Review of minibinder variants against ribosomal protein eL38

The binder covered a surface of the eukaryotic large ribosomal subunit protein eL38 made of strands bearing tyrosines and aliphatic side chains, bordered by loops and lysine-bearing helices.

Target sequence: MPWKTEESKDFLLTARRKDARSIRIKKNKDNTKFKVRCSRYLYIVVITDKEKAEKLKQSLPPGMAIKEPK

Starting minibinder, 89 residues: PPPVTADELIRMARRAKERVRREGPRSVREAMDAVARRLNENPNADKLLAIFVMSIPRIMHAGAAGDEEGVERELEAYIRSLERYARSQ

This is the structural model for those sequences.
Amino acid sequence: MPWKTEESKDFLLTARRKDARSIRIKKNKDNTKFKVRCSRYLYIVVITDKEKAEKLKQSLPPGMAIKEPK
Amino acid sequence: PPPVTADELIRMARRAKERVRREGPRSVREAMDAVARRLNENPNADKLLAIFVMSIPRIMHAGAAGDEEGVERELEAYIRSLERYARSQ
């Protein structure tokens, strides 16, 4: 049987992508991206206003979001 | 185009509930894609966007699992969050 971990093999060291890590935040020069992982789906929300992006980040429950490296 | 409102998003979510009853829980993906597009068209909708971001993982997990009751429950929770926000305005 093929391994069910092919999706996980790309991220074996980061495989625990369930409830506590469903949102990844990437700050770019001109915008901030909120990558919301939902089972097999990914929603990317792009906010250009830095103050609004910060307000959204502050409104999230603790432990729900992980800042992506630059 | 007019700014997105909590009332518009509530109507969209209620239609999604009706569609889930007719077509099954997998239909929720298309409905939520429409909400996401509407929110991305309106960058000034930061609090509505926060409510969506906090709700969408559970809605989509239930939809992918084929859990019709779970989809209904999570859509109702999303609607209640939107209603609470609308009343605070």

All structures and outcomes here were computed rather than measured, so each statement about binding is a prediction drawn from a modeled interface. Each design was made from the incumbent, the best design up to that point, and compared with it. Residues of eL38 are marked as the target's; all others are the binder's.

1. N44H replaced an asparagine in the loop between helices 2 and 3. The starting design could not be placed reliably on the target, so N44 had no assignable partners. The mutation was predicted to be harmless, ranking about the same. Placement remained uncertain, and the start stayed the incumbent.

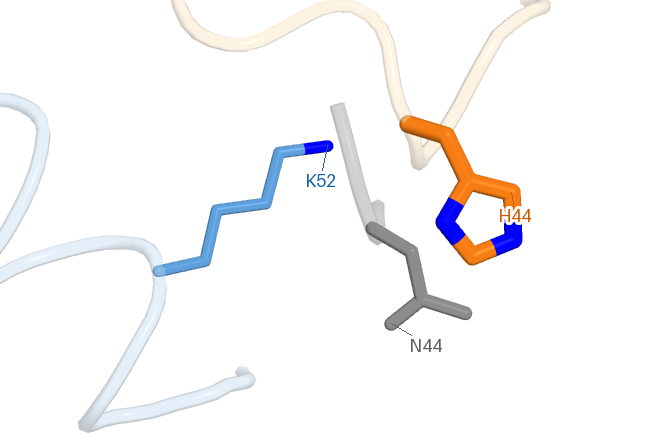
N44H near target K52, with the old side chain in gray, the new one in orange and the target in blue. Throughout, dashed lines are the polar contacts of just the one model drawn; some don't hold up in repeat predictions, and the text doesn't count them.

2. D33T+N44T+P57R changed helix 2, the loop and helix 3, at positions with no established contacts. The design ranked worse and was dropped. It had no dependable pose either, leaving no way to trace the loss to one mutation.

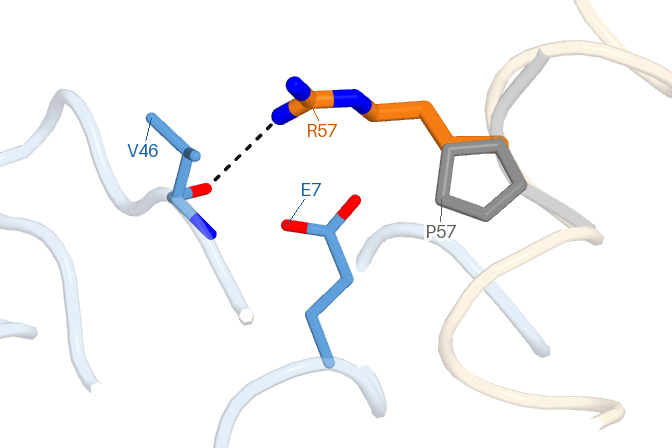
P57R with target E7 and V46, the old binder overlaid on the new pose.

3. R29F exchanged a charged helix 2 residue, whose partners were unknown, for an aromatic one. This was predicted to be harmful. The binding mode stayed unresolved and offered no explanation.

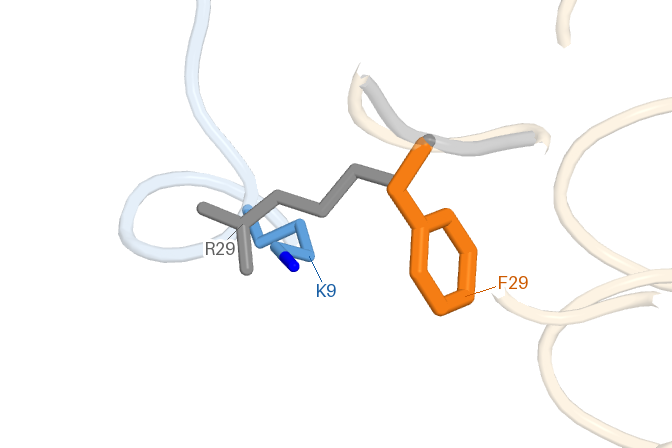
R29F with target K9, the old binder overlaid on the new pose.

4. D33G+N40L+L49M altered two polar residues in helix 2 and a leucine in helix 3, none with defined contacts. It ranked worse than the start, which remained the incumbent. Glycine may have destabilized helix 2, but there was again no trustworthy interface to inspect.

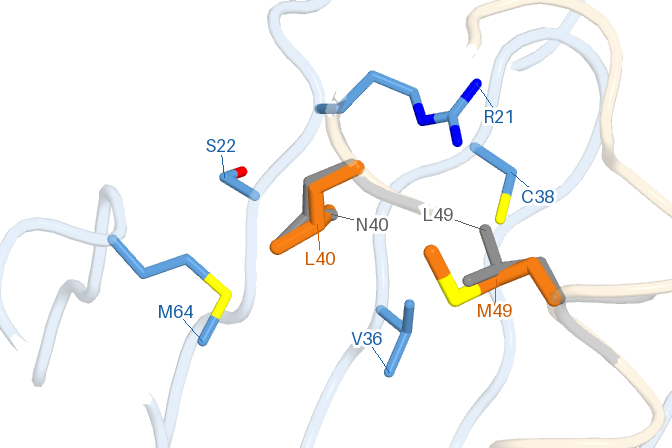
N40L+L49M with target R21, S22, V36, C38 and M64, the old binder overlaid on the new pose.

5. M32A shortened a helix 2 methionine that had no known partner. The design ranked far better and became the incumbent. The binder now took a well-defined position, with A32 against target Y43. In this sequence background, the smaller, helix-favoring residue may have helped helix 2 settle beside the target's strands.

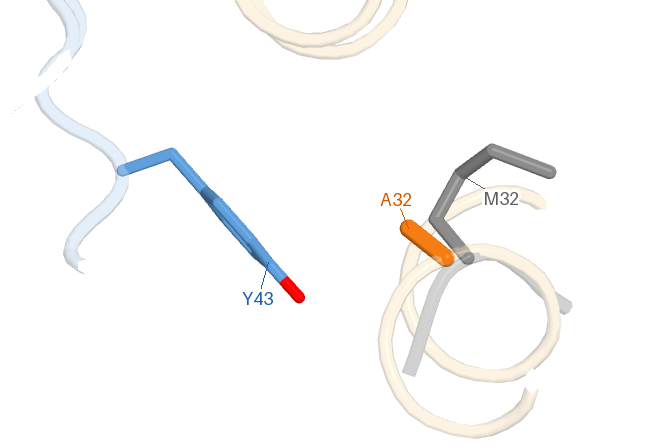
M32A with target Y43, the old binder overlaid on the new pose.

6. A50V enlarged a helix 3 alanine that rested against target S59. It was predicted to be very harmful and was not kept. V50 reached target L56 as well as S59, and L49 gained target I47 and K52. Farther along, however, M54 lost its backbone hydrogen bond to target R21, and P57 left target C38. The branched side chain probably levered helix 3 away from these partners.

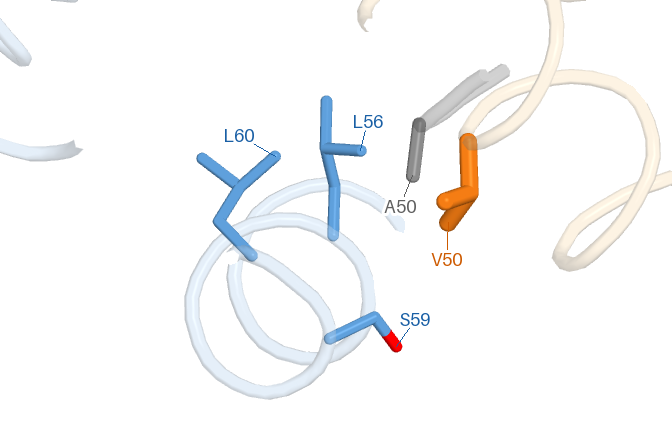
A50V with target L56, S59 and L60.

7. N40H replaced a helix 2 asparagine whose backbone hydrogen-bonded to target K52. The result ranked far worse than the incumbent. H40 held no lasting contact, and the binder shifted: target K52 traded the backbones of L39, N40 and S-loop neighbor N42 for bonds to P43 and N44, while A32 left target Y43. The ring seemingly did not fit where the smaller amide had.

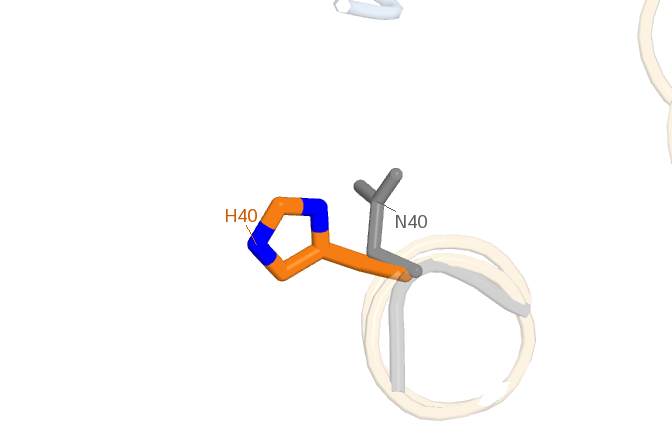
N40H, the old binder overlaid on the new pose, with no target residue near enough to draw.

8. L39Y put an aromatic ring on the adjacent residue, which also bonded to target K52 through its backbone. This too ranked far worse, and design 5 stood. In a shifted pose, Y39 lay against target V45, but the backbone bonds from positions 39, 40 and 42 to target K52 were gone. The new hydrophobic contacts apparently could not make up for that polar anchor.

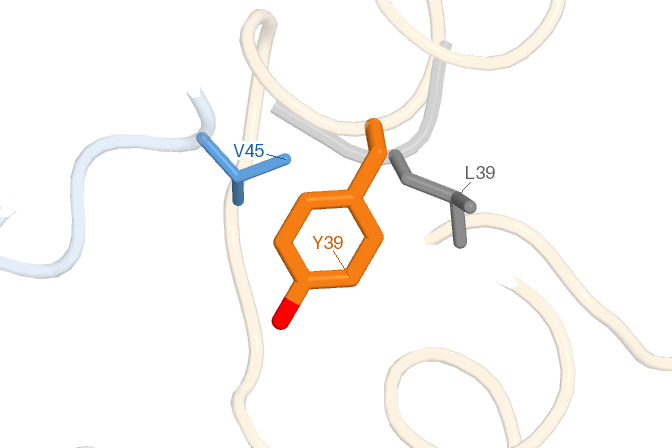
L39Y with target V45, the old binder overlaid on the new pose.

9. N42S+I56V trimmed a loop residue whose backbone bonded to target K52 and a helix 3 residue that touched target Y43. The pair was predicted to be helpful and joined M32A in the new incumbent. Both contacts survived. N40 added a hydrogen bond to the backbone of target T48, and L49 met target I47 and K52, although M60 lost target Y41. Smaller side chains may have allowed closer seating, but neither mutation was tested alone.

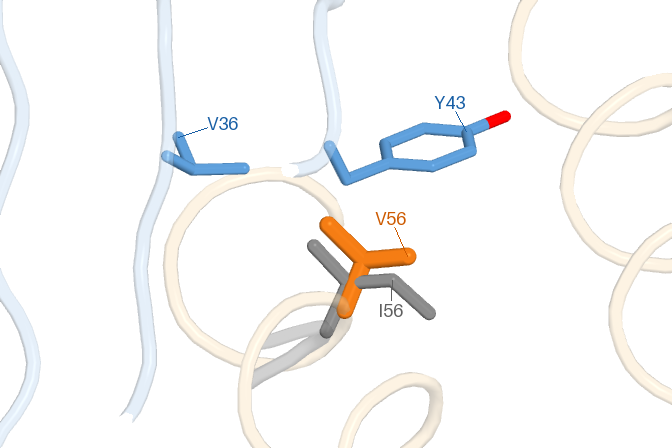
I56V with target V36 and Y43.

10. V56F placed a large ring where valine sat against target Y43. It ranked far worse and was discarded. The binder could no longer be positioned with confidence. Since isoleucine and valine had both been accommodated, the space beside that tyrosine was probably too tight for phenylalanine.

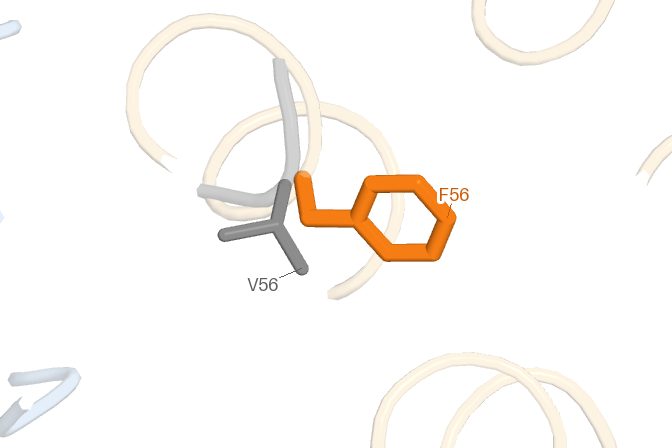
V56F, the old binder overlaid on the new pose, with no target residue within drawing range.

11. R29F+R58Y removed two arginines. R29 had leaned on target Y43, while R58 had hydrogen-bonded to the backbone of target D19 and touched both that residue and the like-charged target R21. The combination was predicted to be strongly harmful. No reliable pose remained. The arginines' contacts may have outweighed any charge repulsion, though R29F had already ranked worse alone and the share of R58Y was unclear.

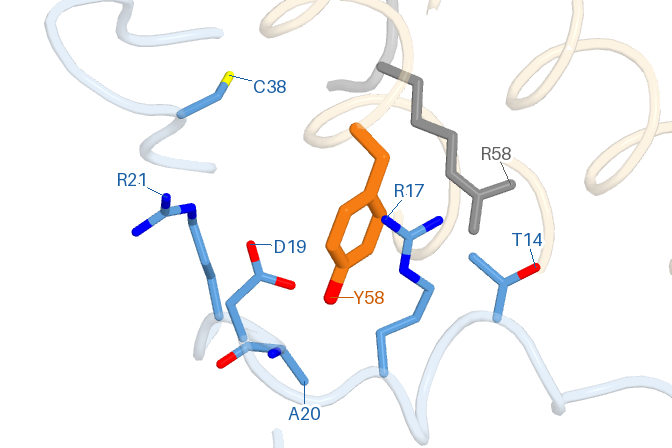
R58Y with target T14, R17, D19, A20, R21 and C38.

12. N44G removed the side chain of a loop residue with no persistent target contact. The ranking was essentially unchanged, so design 9 remained the incumbent. The G44 backbone bonded to target K52, while the N40 backbone lost that partner and M54 and P57 lost contacts with target R21. The gain and the losses appeared to cancel.

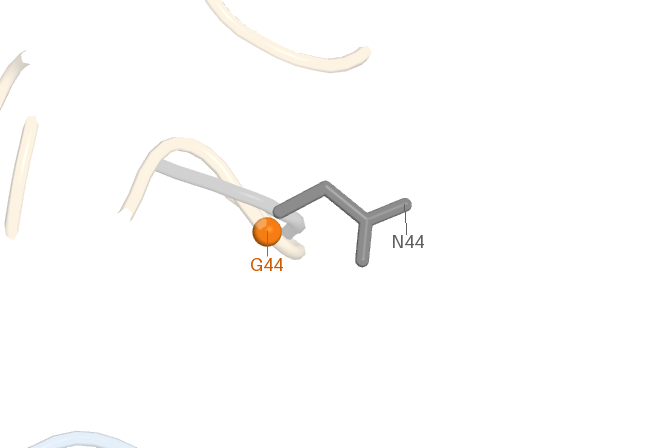
N44G, with no target residue near enough to draw.

13. L39I+D46P+A64I changed three residues that touched the target: L39 bonded through its backbone to target K52, D46 lay against target K55, and A64 against target Y41. The design ranked far worse. P46 and I64 kept their partners, but I39 only grazed target K52, and the N40 hydrogen bond moved from the backbone of target T48 to that of target V46. A disturbed end of helix 2 was a plausible cause, though the mutations could not be separated.

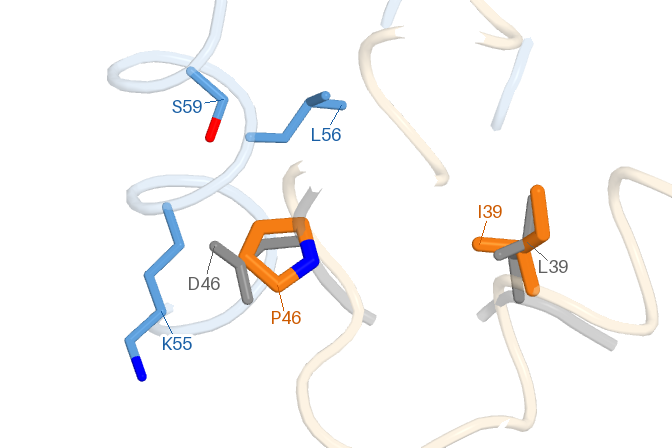
L39I+D46P with target K55, L56 and S59.

14. S42I+M60L+H61L introduced aliphatic residues where the S42 backbone bonded to target K52, M60 touched target Y43, and H61 covered target C38, S39 and Y41. Together they were predicted to be very harmful. I42 kept its bond and L60 added target Y41, but L61 retained only that tyrosine. A32 and D33 lost contacts with target Y43, and N40 lost its bond to target T48. Leucine may have suited the polar edge around target S39 poorly, but any of the three could have unsettled helix 2.

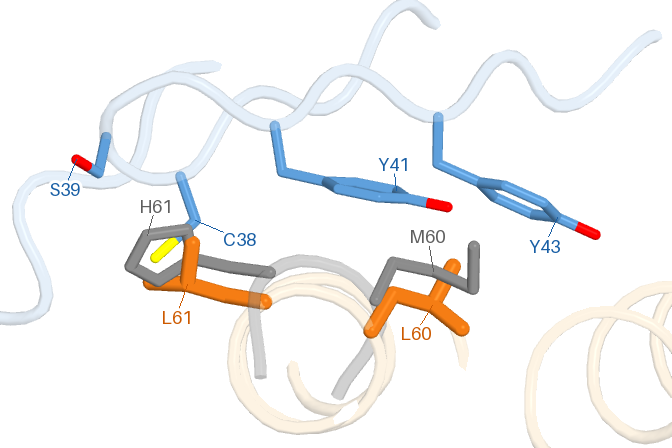
M60L+H61L with target C38, S39, Y41 and Y43.

15. D46N+K47S+A64P altered both ends of helix 3, where D46 met target K55, K47 brushed target S59 and A64 met target Y41. It ranked worse, leaving design 9 in place. N46 and P64 held their partners, while S47 had no steady one. Although V56 gained target V36 and M60 gained target C38, the hydrogen bonds from M54 to target R21 and from R58 to target D19 disappeared. A proline this late in the helix may have distorted it.

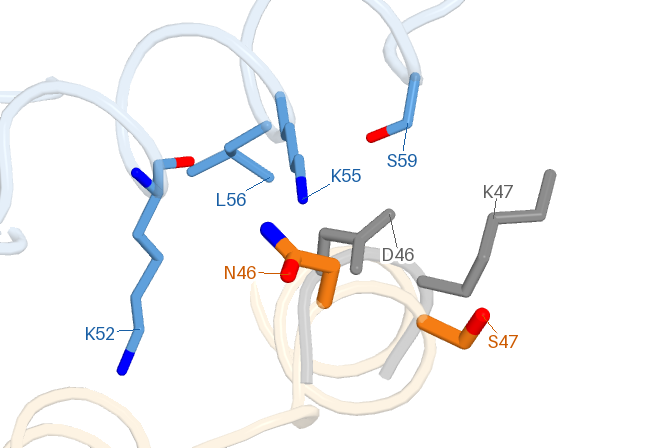
D46N+K47S with target K52, K55, L56 and S59.

16. A32M+D46I+H61R restored methionine where A32 touched and hydrogen-bonded to target Y43, and replaced D46, beside target K55, and H61, over target C38, S39 and Y41. The design ranked better and became the incumbent. R61 kept the histidine's partners and added a hydrogen bond to the backbone of target K18. I46 lay against both target K52 and K55, while M32 retained only the backbone bond to target Y43. F52 gained target V45, and V53 traded target L56 for target I23. Arginine's reach and isoleucine's fit against the lysines' hydrocarbon stems may have helped, though neither was isolated. Methionine was compatible with a defined pose here, so the benefit of M32A probably depended on the surrounding sequence.

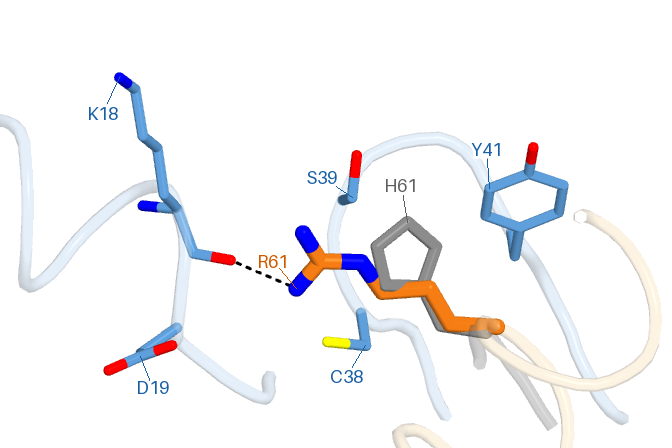
H61R with target K18, D19, C38, S39 and Y41.

Design 16 was the best overall, ranking far better than the start with a confidently predicted interface. With position 32 back to methionine, its net change was N42S+D46I+I56V+H61R.

Final sequence: PPPVTADELIRMARRAKERVRREGPRSVREAMDAVARRLNESPNAIKLLAIFVMSVPRIMRAGAAGDEEGVERELEAYIRSLERYARSQ

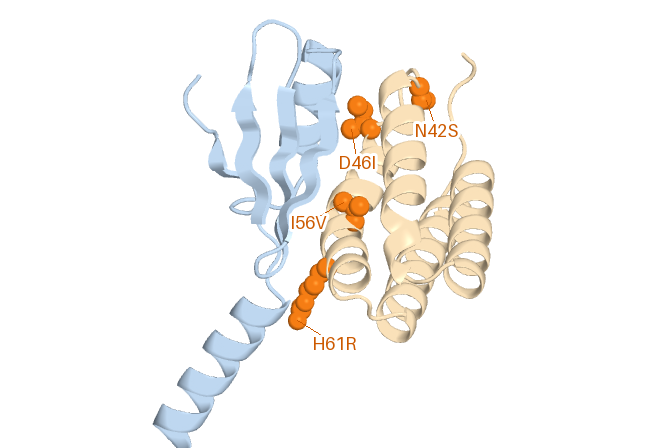
The whole final complex, with the target in pale blue, the binder in pale orange and side chains that differ from the start as orange spheres.

On this target, the predictions favored a hydrophobic helix face held between polar anchors. Along helix 3, L49, F52, V53 and P57 covered target I47, V45, I23, V36 and C38, while M54 lay against target L60, P61 and M64. Target Y43 was the hub, surrounded by R29, F52, V56 and M60 and hydrogen-bonded by D33 and the backbone of position 32.

At one end, the models favored backbone bonds from positions 39, 40 and 42 to target K52, with leucine at 39, asparagine at 40 to reach target T48, a small polar residue at 42 and isoleucine nearby at 46. At the other, the best-ranked design used long hydrogen-bond donors, R58 and R61, to reach the backbones of target D19 and K18. Support for positions 42, 46, 58 and 61 came only from combined mutations. Position 44 tolerated both single substitutions tried.

The predictions favored keeping position 50 small and position 56 compact and aliphatic. They disfavored aromatic rings at 29, 39, 40 and 56 and, less certainly, new prolines in helix 3. Added hydrophobic contact generally ranked worse when it came at the expense of the anchoring hydrogen bonds.